Biochemist: A phenylalanine on a helix stands out in this site on our target, a BLUF domain-containing protein from an unclassified Brevundimonas. The binder is a nanobody, numbered sequentially along its chain.

The target: MYRLIYVSDARGAAGANLFVLADILGASERNNRRDRLSGVLVQHDGRFLQQLEGARVDLDRLMGRLRVDPRHGDIRVLHDAPIAARTMHWPMAHPPLTPALKAFMIAPDPAIGAARVPEMLREAAAALPAAA

The starting nanobody: EVQLQASGGGLVQAGGSLRLSCAASGSNFRPLVMAWYRQSPGKERELVAKSIETATKYADSVKGRFTISNDAAKNTVDLQMNSLKPEDTAVYYCNALAFVRRGRDLSLNDVWGQGTQVTVSS

Structural biologist: That is target F19, surrounded by nanobody V33, K50, I52 and K57. Every complex here is a model, and every binding outcome is computed from those models rather than measured.

Biochemist: What does K57E+R101P+L108I do to the nanobody?

Structural biologist: K57 touches target F19, R101 the target's P129–A131 tail, and L108 its helical L25 and E29. The design is predicted to bind far more weakly. No reliable complex emerges, so the cause is unclear.

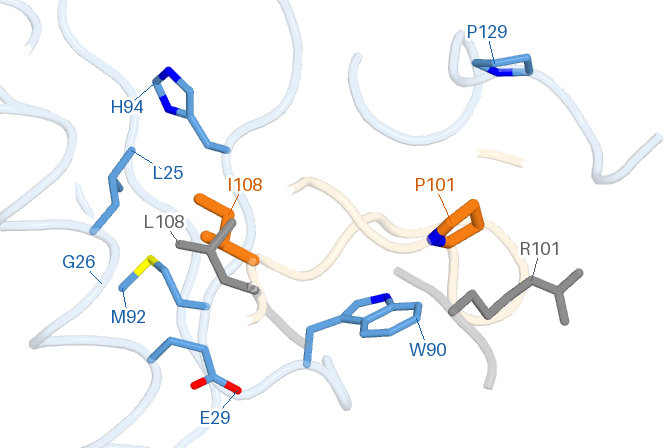
Nanobody L108I and R101P near target L25, E29 and P129, with old side chains gray, new ones orange and target residues blue. Each close-up shows one of several predicted models, with close polar atoms joined by dashes; some don't hold up in repeat predictions, and the text doesn't count them.

Biochemist: And R101L alone?

Structural biologist: Besides lying along the tail, R101 hydrogen-bonds to the backbone of target A130. Replacing it is predicted to be harmful. The placement is uncertain, but leucine's side chain cannot make that bond, which may matter.

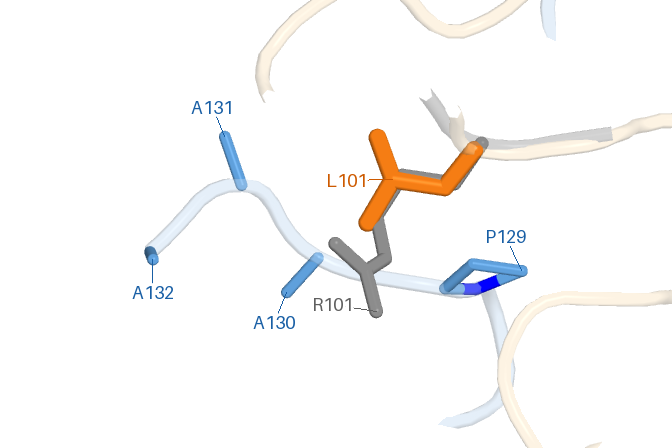
R101L beside target P129, A130 and A131.

Biochemist: What about F29L+K50V+R101S?

Structural biologist: F29 grazes target P129, K50 rests against target F19, and R101 holds the tail. Predicted binding is far weaker, with no dependable arrangement. Smaller side chains may leave both patches poorly covered.

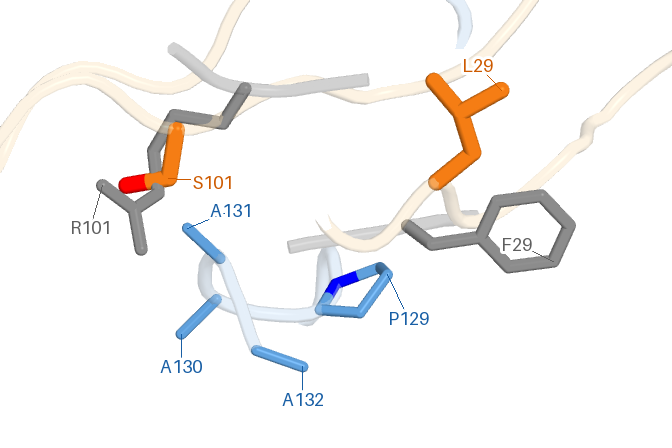
R101S and F29L near target P129 through A132.

Biochemist: How does F99L fare?

Structural biologist: F99, in CDR3, leans on target H94. This design is predicted to bind more weakly, so the start remains the baseline. No clear structure results, though leucine may lack the ring's reach.

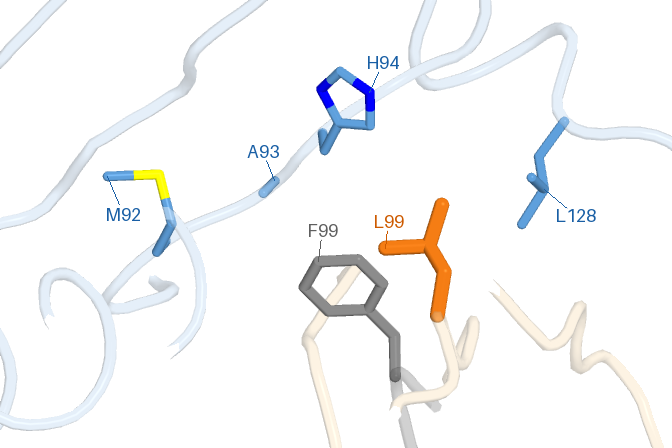
F99L near target M92, A93 and H94.

Biochemist: And N28G+I52F+R101L?

Structural biologist: N28 brushes target P129, I52 in CDR2 contacts target L18 and F19, and R101 follows the tail. The combination is predicted to bind more tightly and becomes the baseline. F52 keeps isoleucine's partners and adds target L21 and A22, while L101 covers the tail without the hydrogen bond. E53 trades target L18 for a hydrogen bond to H94, F99 gains target M92, and L32 loses target A22. Since R101L alone is harmful, its companions presumably compensate. The larger ring on a nonpolar helix face is a plausible reason, but no design isolates it.

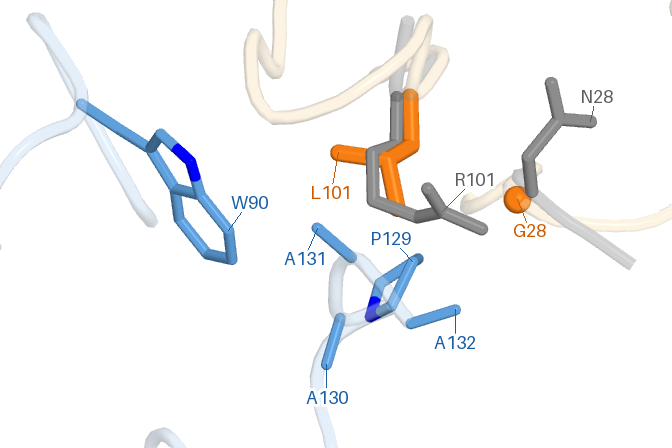
R101L and N28G near target W90, P129, A130 and A131.

Biochemist: What does R102G do?

Structural biologist: R102, in CDR3, has no lasting target contact. The mutation is predicted to be harmful. Glycine has none either, so contacts don't explain it; perhaps the loop becomes too flexible.

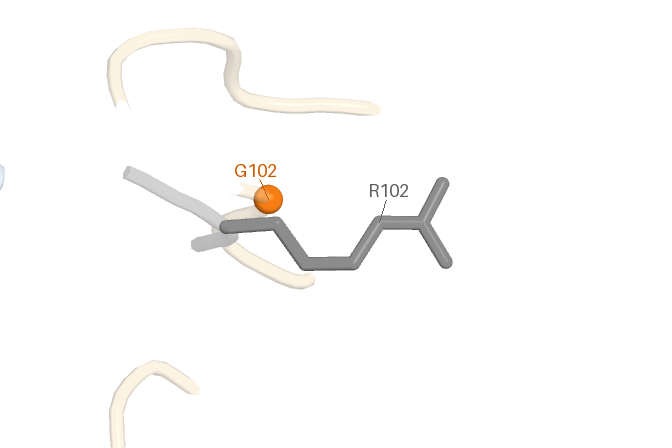
R102G, with no target residue close enough to draw.

Biochemist: And K57W+F99L+R102G?

Structural biologist: K57 meets target F19 and F99 meets target M92, while R102 has no steady partner. This design is predicted to bind far more weakly and finds no settled position. Two of its mutations are already unfavorable singly, so the tryptophan cannot be judged.

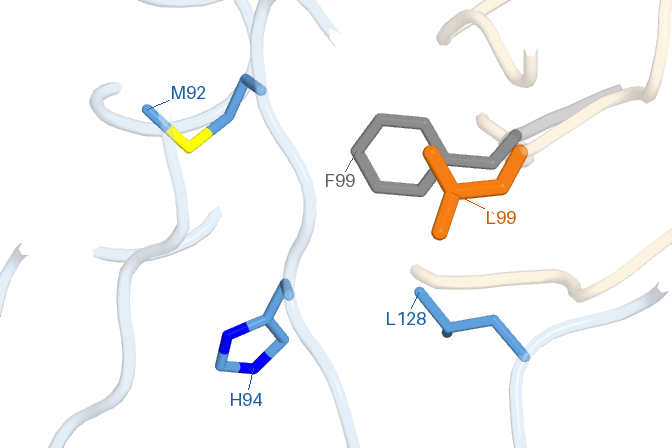
F99L beside target M92, H94 and L128.

Biochemist: What about F99L alone on this baseline?

Structural biologist: It removes the ring lying against target M92, and is predicted to be very harmful. There is no trustworthy geometry, but losses on both backgrounds suggest this spot prefers an aromatic side chain.

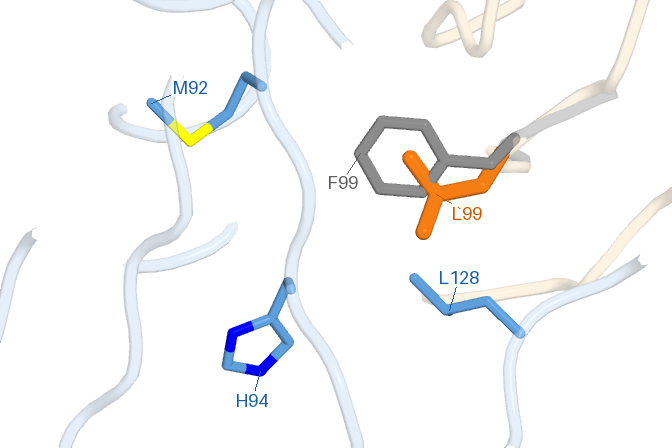
F99L with target M92, H94 and L128.

Biochemist: How about L32V+T56Y+G103M?

Structural biologist: L32, in CDR1, touches target L25 and H94; T56 skims target F19, and G103 target A131. Much weaker binding is predicted, without a credible complex. Valine may fall short, or the bulkier replacements may crowd their surroundings.

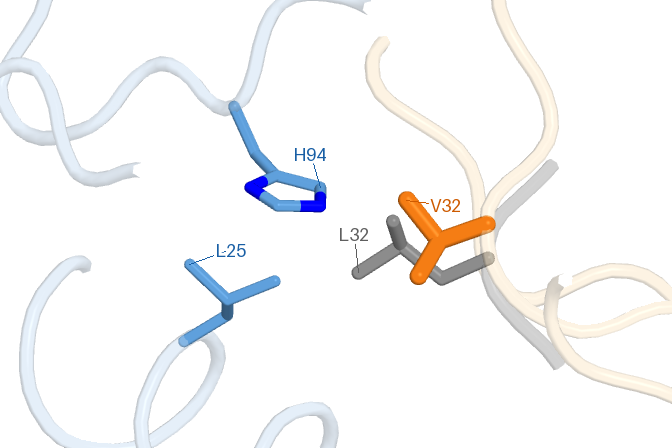
L32V near target L25 and H94.

Biochemist: And F99Y?

Structural biologist: Again, F99 sits against target M92. The mutation is predicted to be helpful and joins the baseline. Y99 contacts target M92 and A93 and hydrogen-bonds to the backbone of M92 and H94. Tyrosine likely suits this loop because it keeps the ring and adds a hydroxyl for exposed backbone groups. Elsewhere, the backbone of L108 gains a hydrogen bond to target E29, while R30 loses its bond to target H94.

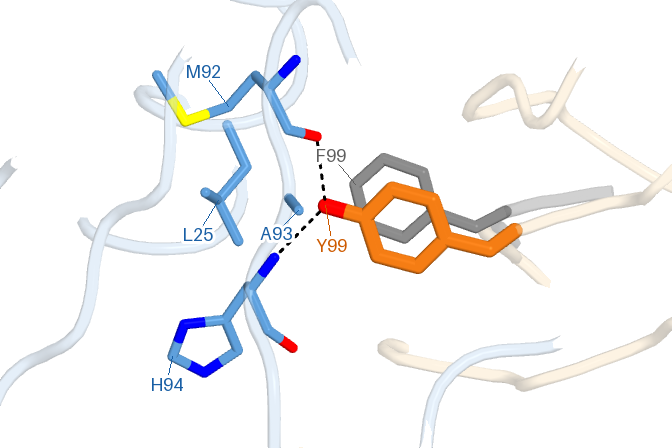
F99Y beside target M92, A93 and H94.

Biochemist: What happens with F29V+R30H+L32S?

Structural biologist: All lie in CDR1. R30 rests on target P96, L128 and P129; F29 only grazes target P129, and L32 target L25 and H94. The design is predicted to bind far more weakly. Its placement is unresolved, but shortening all three may strip packing or reshape the loop.

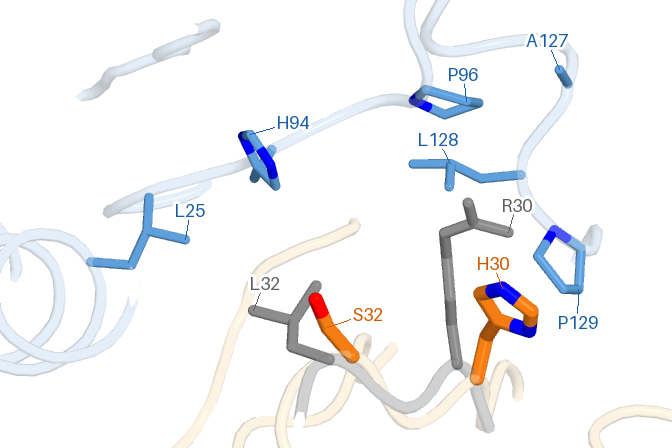
R30H and L32S near target L25, H94, P96 and P129.

Biochemist: And T54D+L97F+S107T?

Structural biologist: Each old residue makes only glancing contact: T54 with target L18, L97 with target A22, and S107 with target E29 and R33. This design is predicted to bind more tightly, and all three mutations carry forward. D54 and T107 stay peripheral, whereas F97 settles onto target A22 and G26. Those small residues probably leave room on the helix for a ring, though its effect isn't isolated. V33 now contacts target F19 and Y99 packs against target H94, while the hydrogen bonds from E53 and L108 disappear.

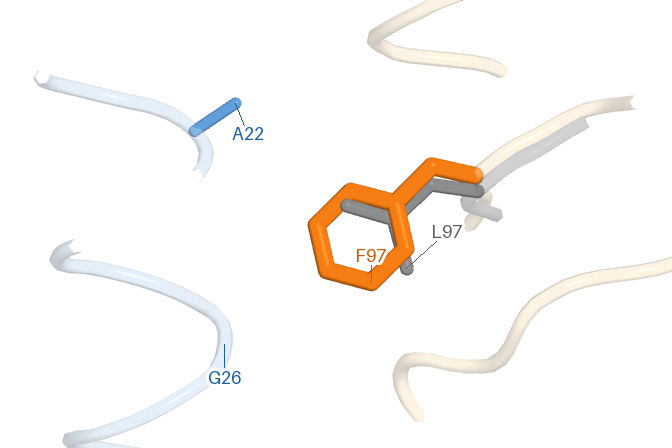
L97F beside target A22 and G26.

Biochemist: What of F52Y+D105G+L106V?

Structural biologist: F52 covers target L18, F19, L21 and A22; D105 forms a salt bridge with target R33; L106 contacts target W90, L128 and P129. Together the mutations are predicted to be very harmful. Y52 loses target L21, G105 has no steady partner, V106 reaches only target P129 and A130, and F97 slips off target A22. The damage may come from several patches loosening at once.

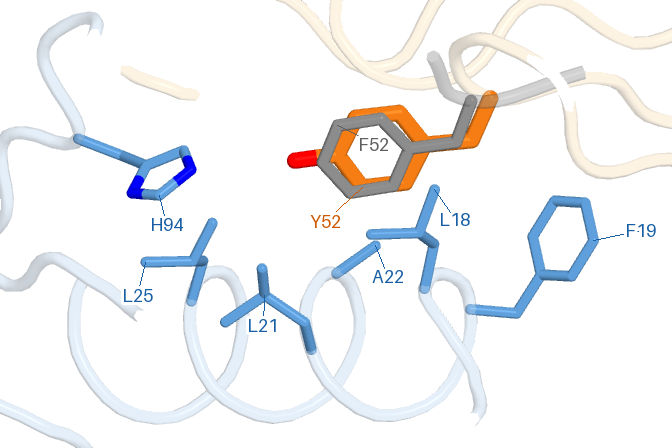
F52Y among target L18, F19, L21 and A22.

Biochemist: And T107Y?

Structural biologist: T107 just brushes target E29 and R33. The mutation is predicted to be harmless, with binding about unchanged, so the baseline keeps threonine. Y107 lies against target R33, but the salt bridge from D105 vanishes, suggesting an even trade.

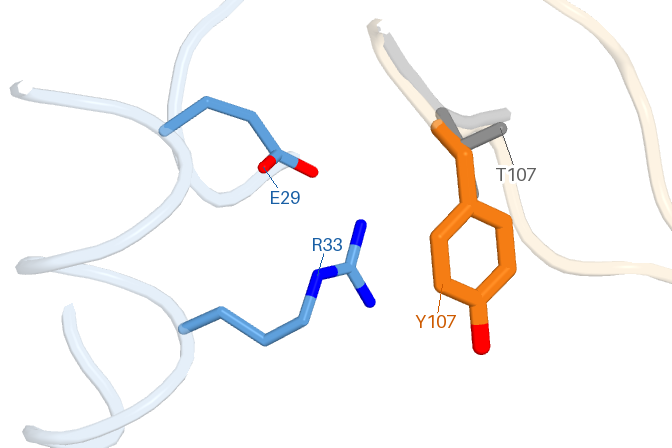
T107Y near target E29 and R33.

Biochemist: How does G28P+E53A+L101I do?

Structural biologist: G28 skims target P129, E53 touches target L18, and L101 lines the tail. Binding is predicted to be much weaker, with no reliable fit to inspect. Proline or branched isoleucine might distort the loops.

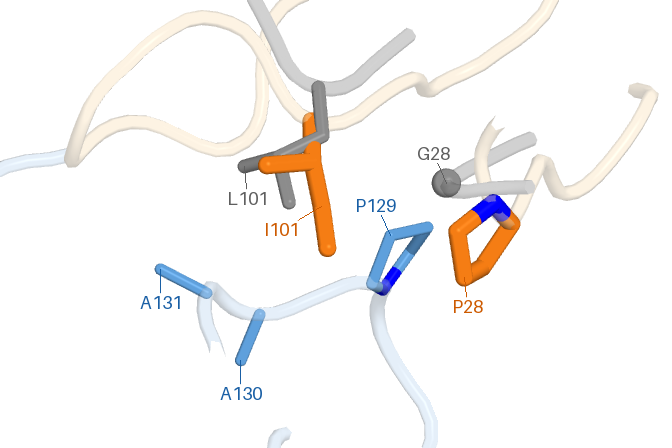
L101I and G28P, laid onto the baseline's pose, near target P129, A130 and A131.

Biochemist: And L106P+T107S+L108Y?

Structural biologist: L106 contacts target W90, L128 and P129, T107 grazes target E29 and R33, and L108 meets target L25 and E29. This design is predicted to bind far more weakly, and its position is uncertain. Proline may bend CDR3, and tyrosine may be too large against the helix.

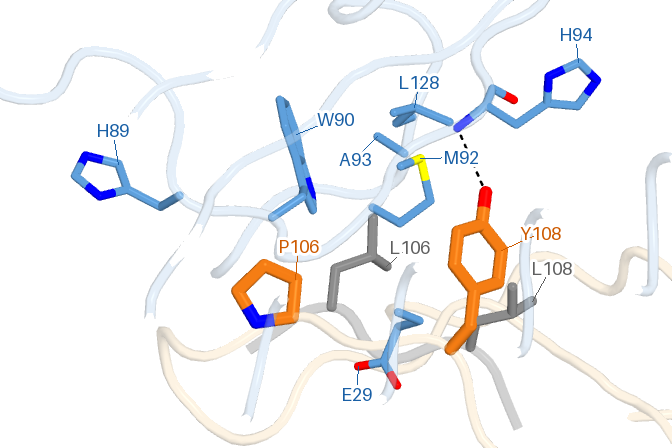
L106P and L108Y near target E29, W90 and L128.

Biochemist: Which design is best overall?

Structural biologist: The one carrying N28G+I52F+T54D+L97F+F99Y+R101L+S107T, which is predicted to bind far more tightly than the start, with a confidently modelled interface.

Its sequence: EVQLQASGGGLVQAGGSLRLSCAASGSGFRPLVMAWYRQSPGKERELVAKSFEDATKYADSVKGRFTISNDAAKNTVDLQMNSLKPEDTAVYYCNAFAYVLRGRDLTLNDVWGQGTQVTVSS

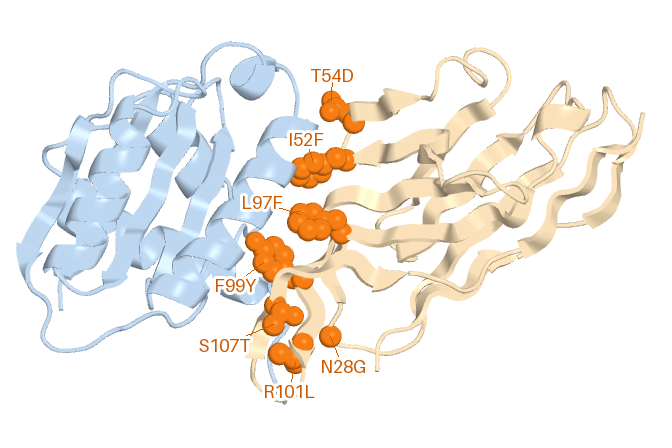
The whole final complex, target pale blue and nanobody pale orange, with side chains that differ from the start as orange spheres.

Biochemist: So what does this target want from a binder?

Structural biologist: The predictions favor aromatic side chains: F52 on the target's nonpolar L18, F19, L21 and A22, F97 over its small A22 and G26, and Y99 bonding to its backbone at M92 and H94. Only the tyrosine's benefit is isolated. Nanobody V33, K50, A55 and K57 surround target F19, while R30 reaches target P96 and P129. Leucines supply further packing: L101 on the tail, L106 by target W90, and L108 by target L25. D105 pairs with target R33, though that bridge appears replaceable.

The predictions disfavor leucine at nanobody position 99, glycine at 102, and R101L on its own. Shrinking the CDR1 side chains or putting proline into the binding loops also looks risky, although that evidence comes only from combined mutations.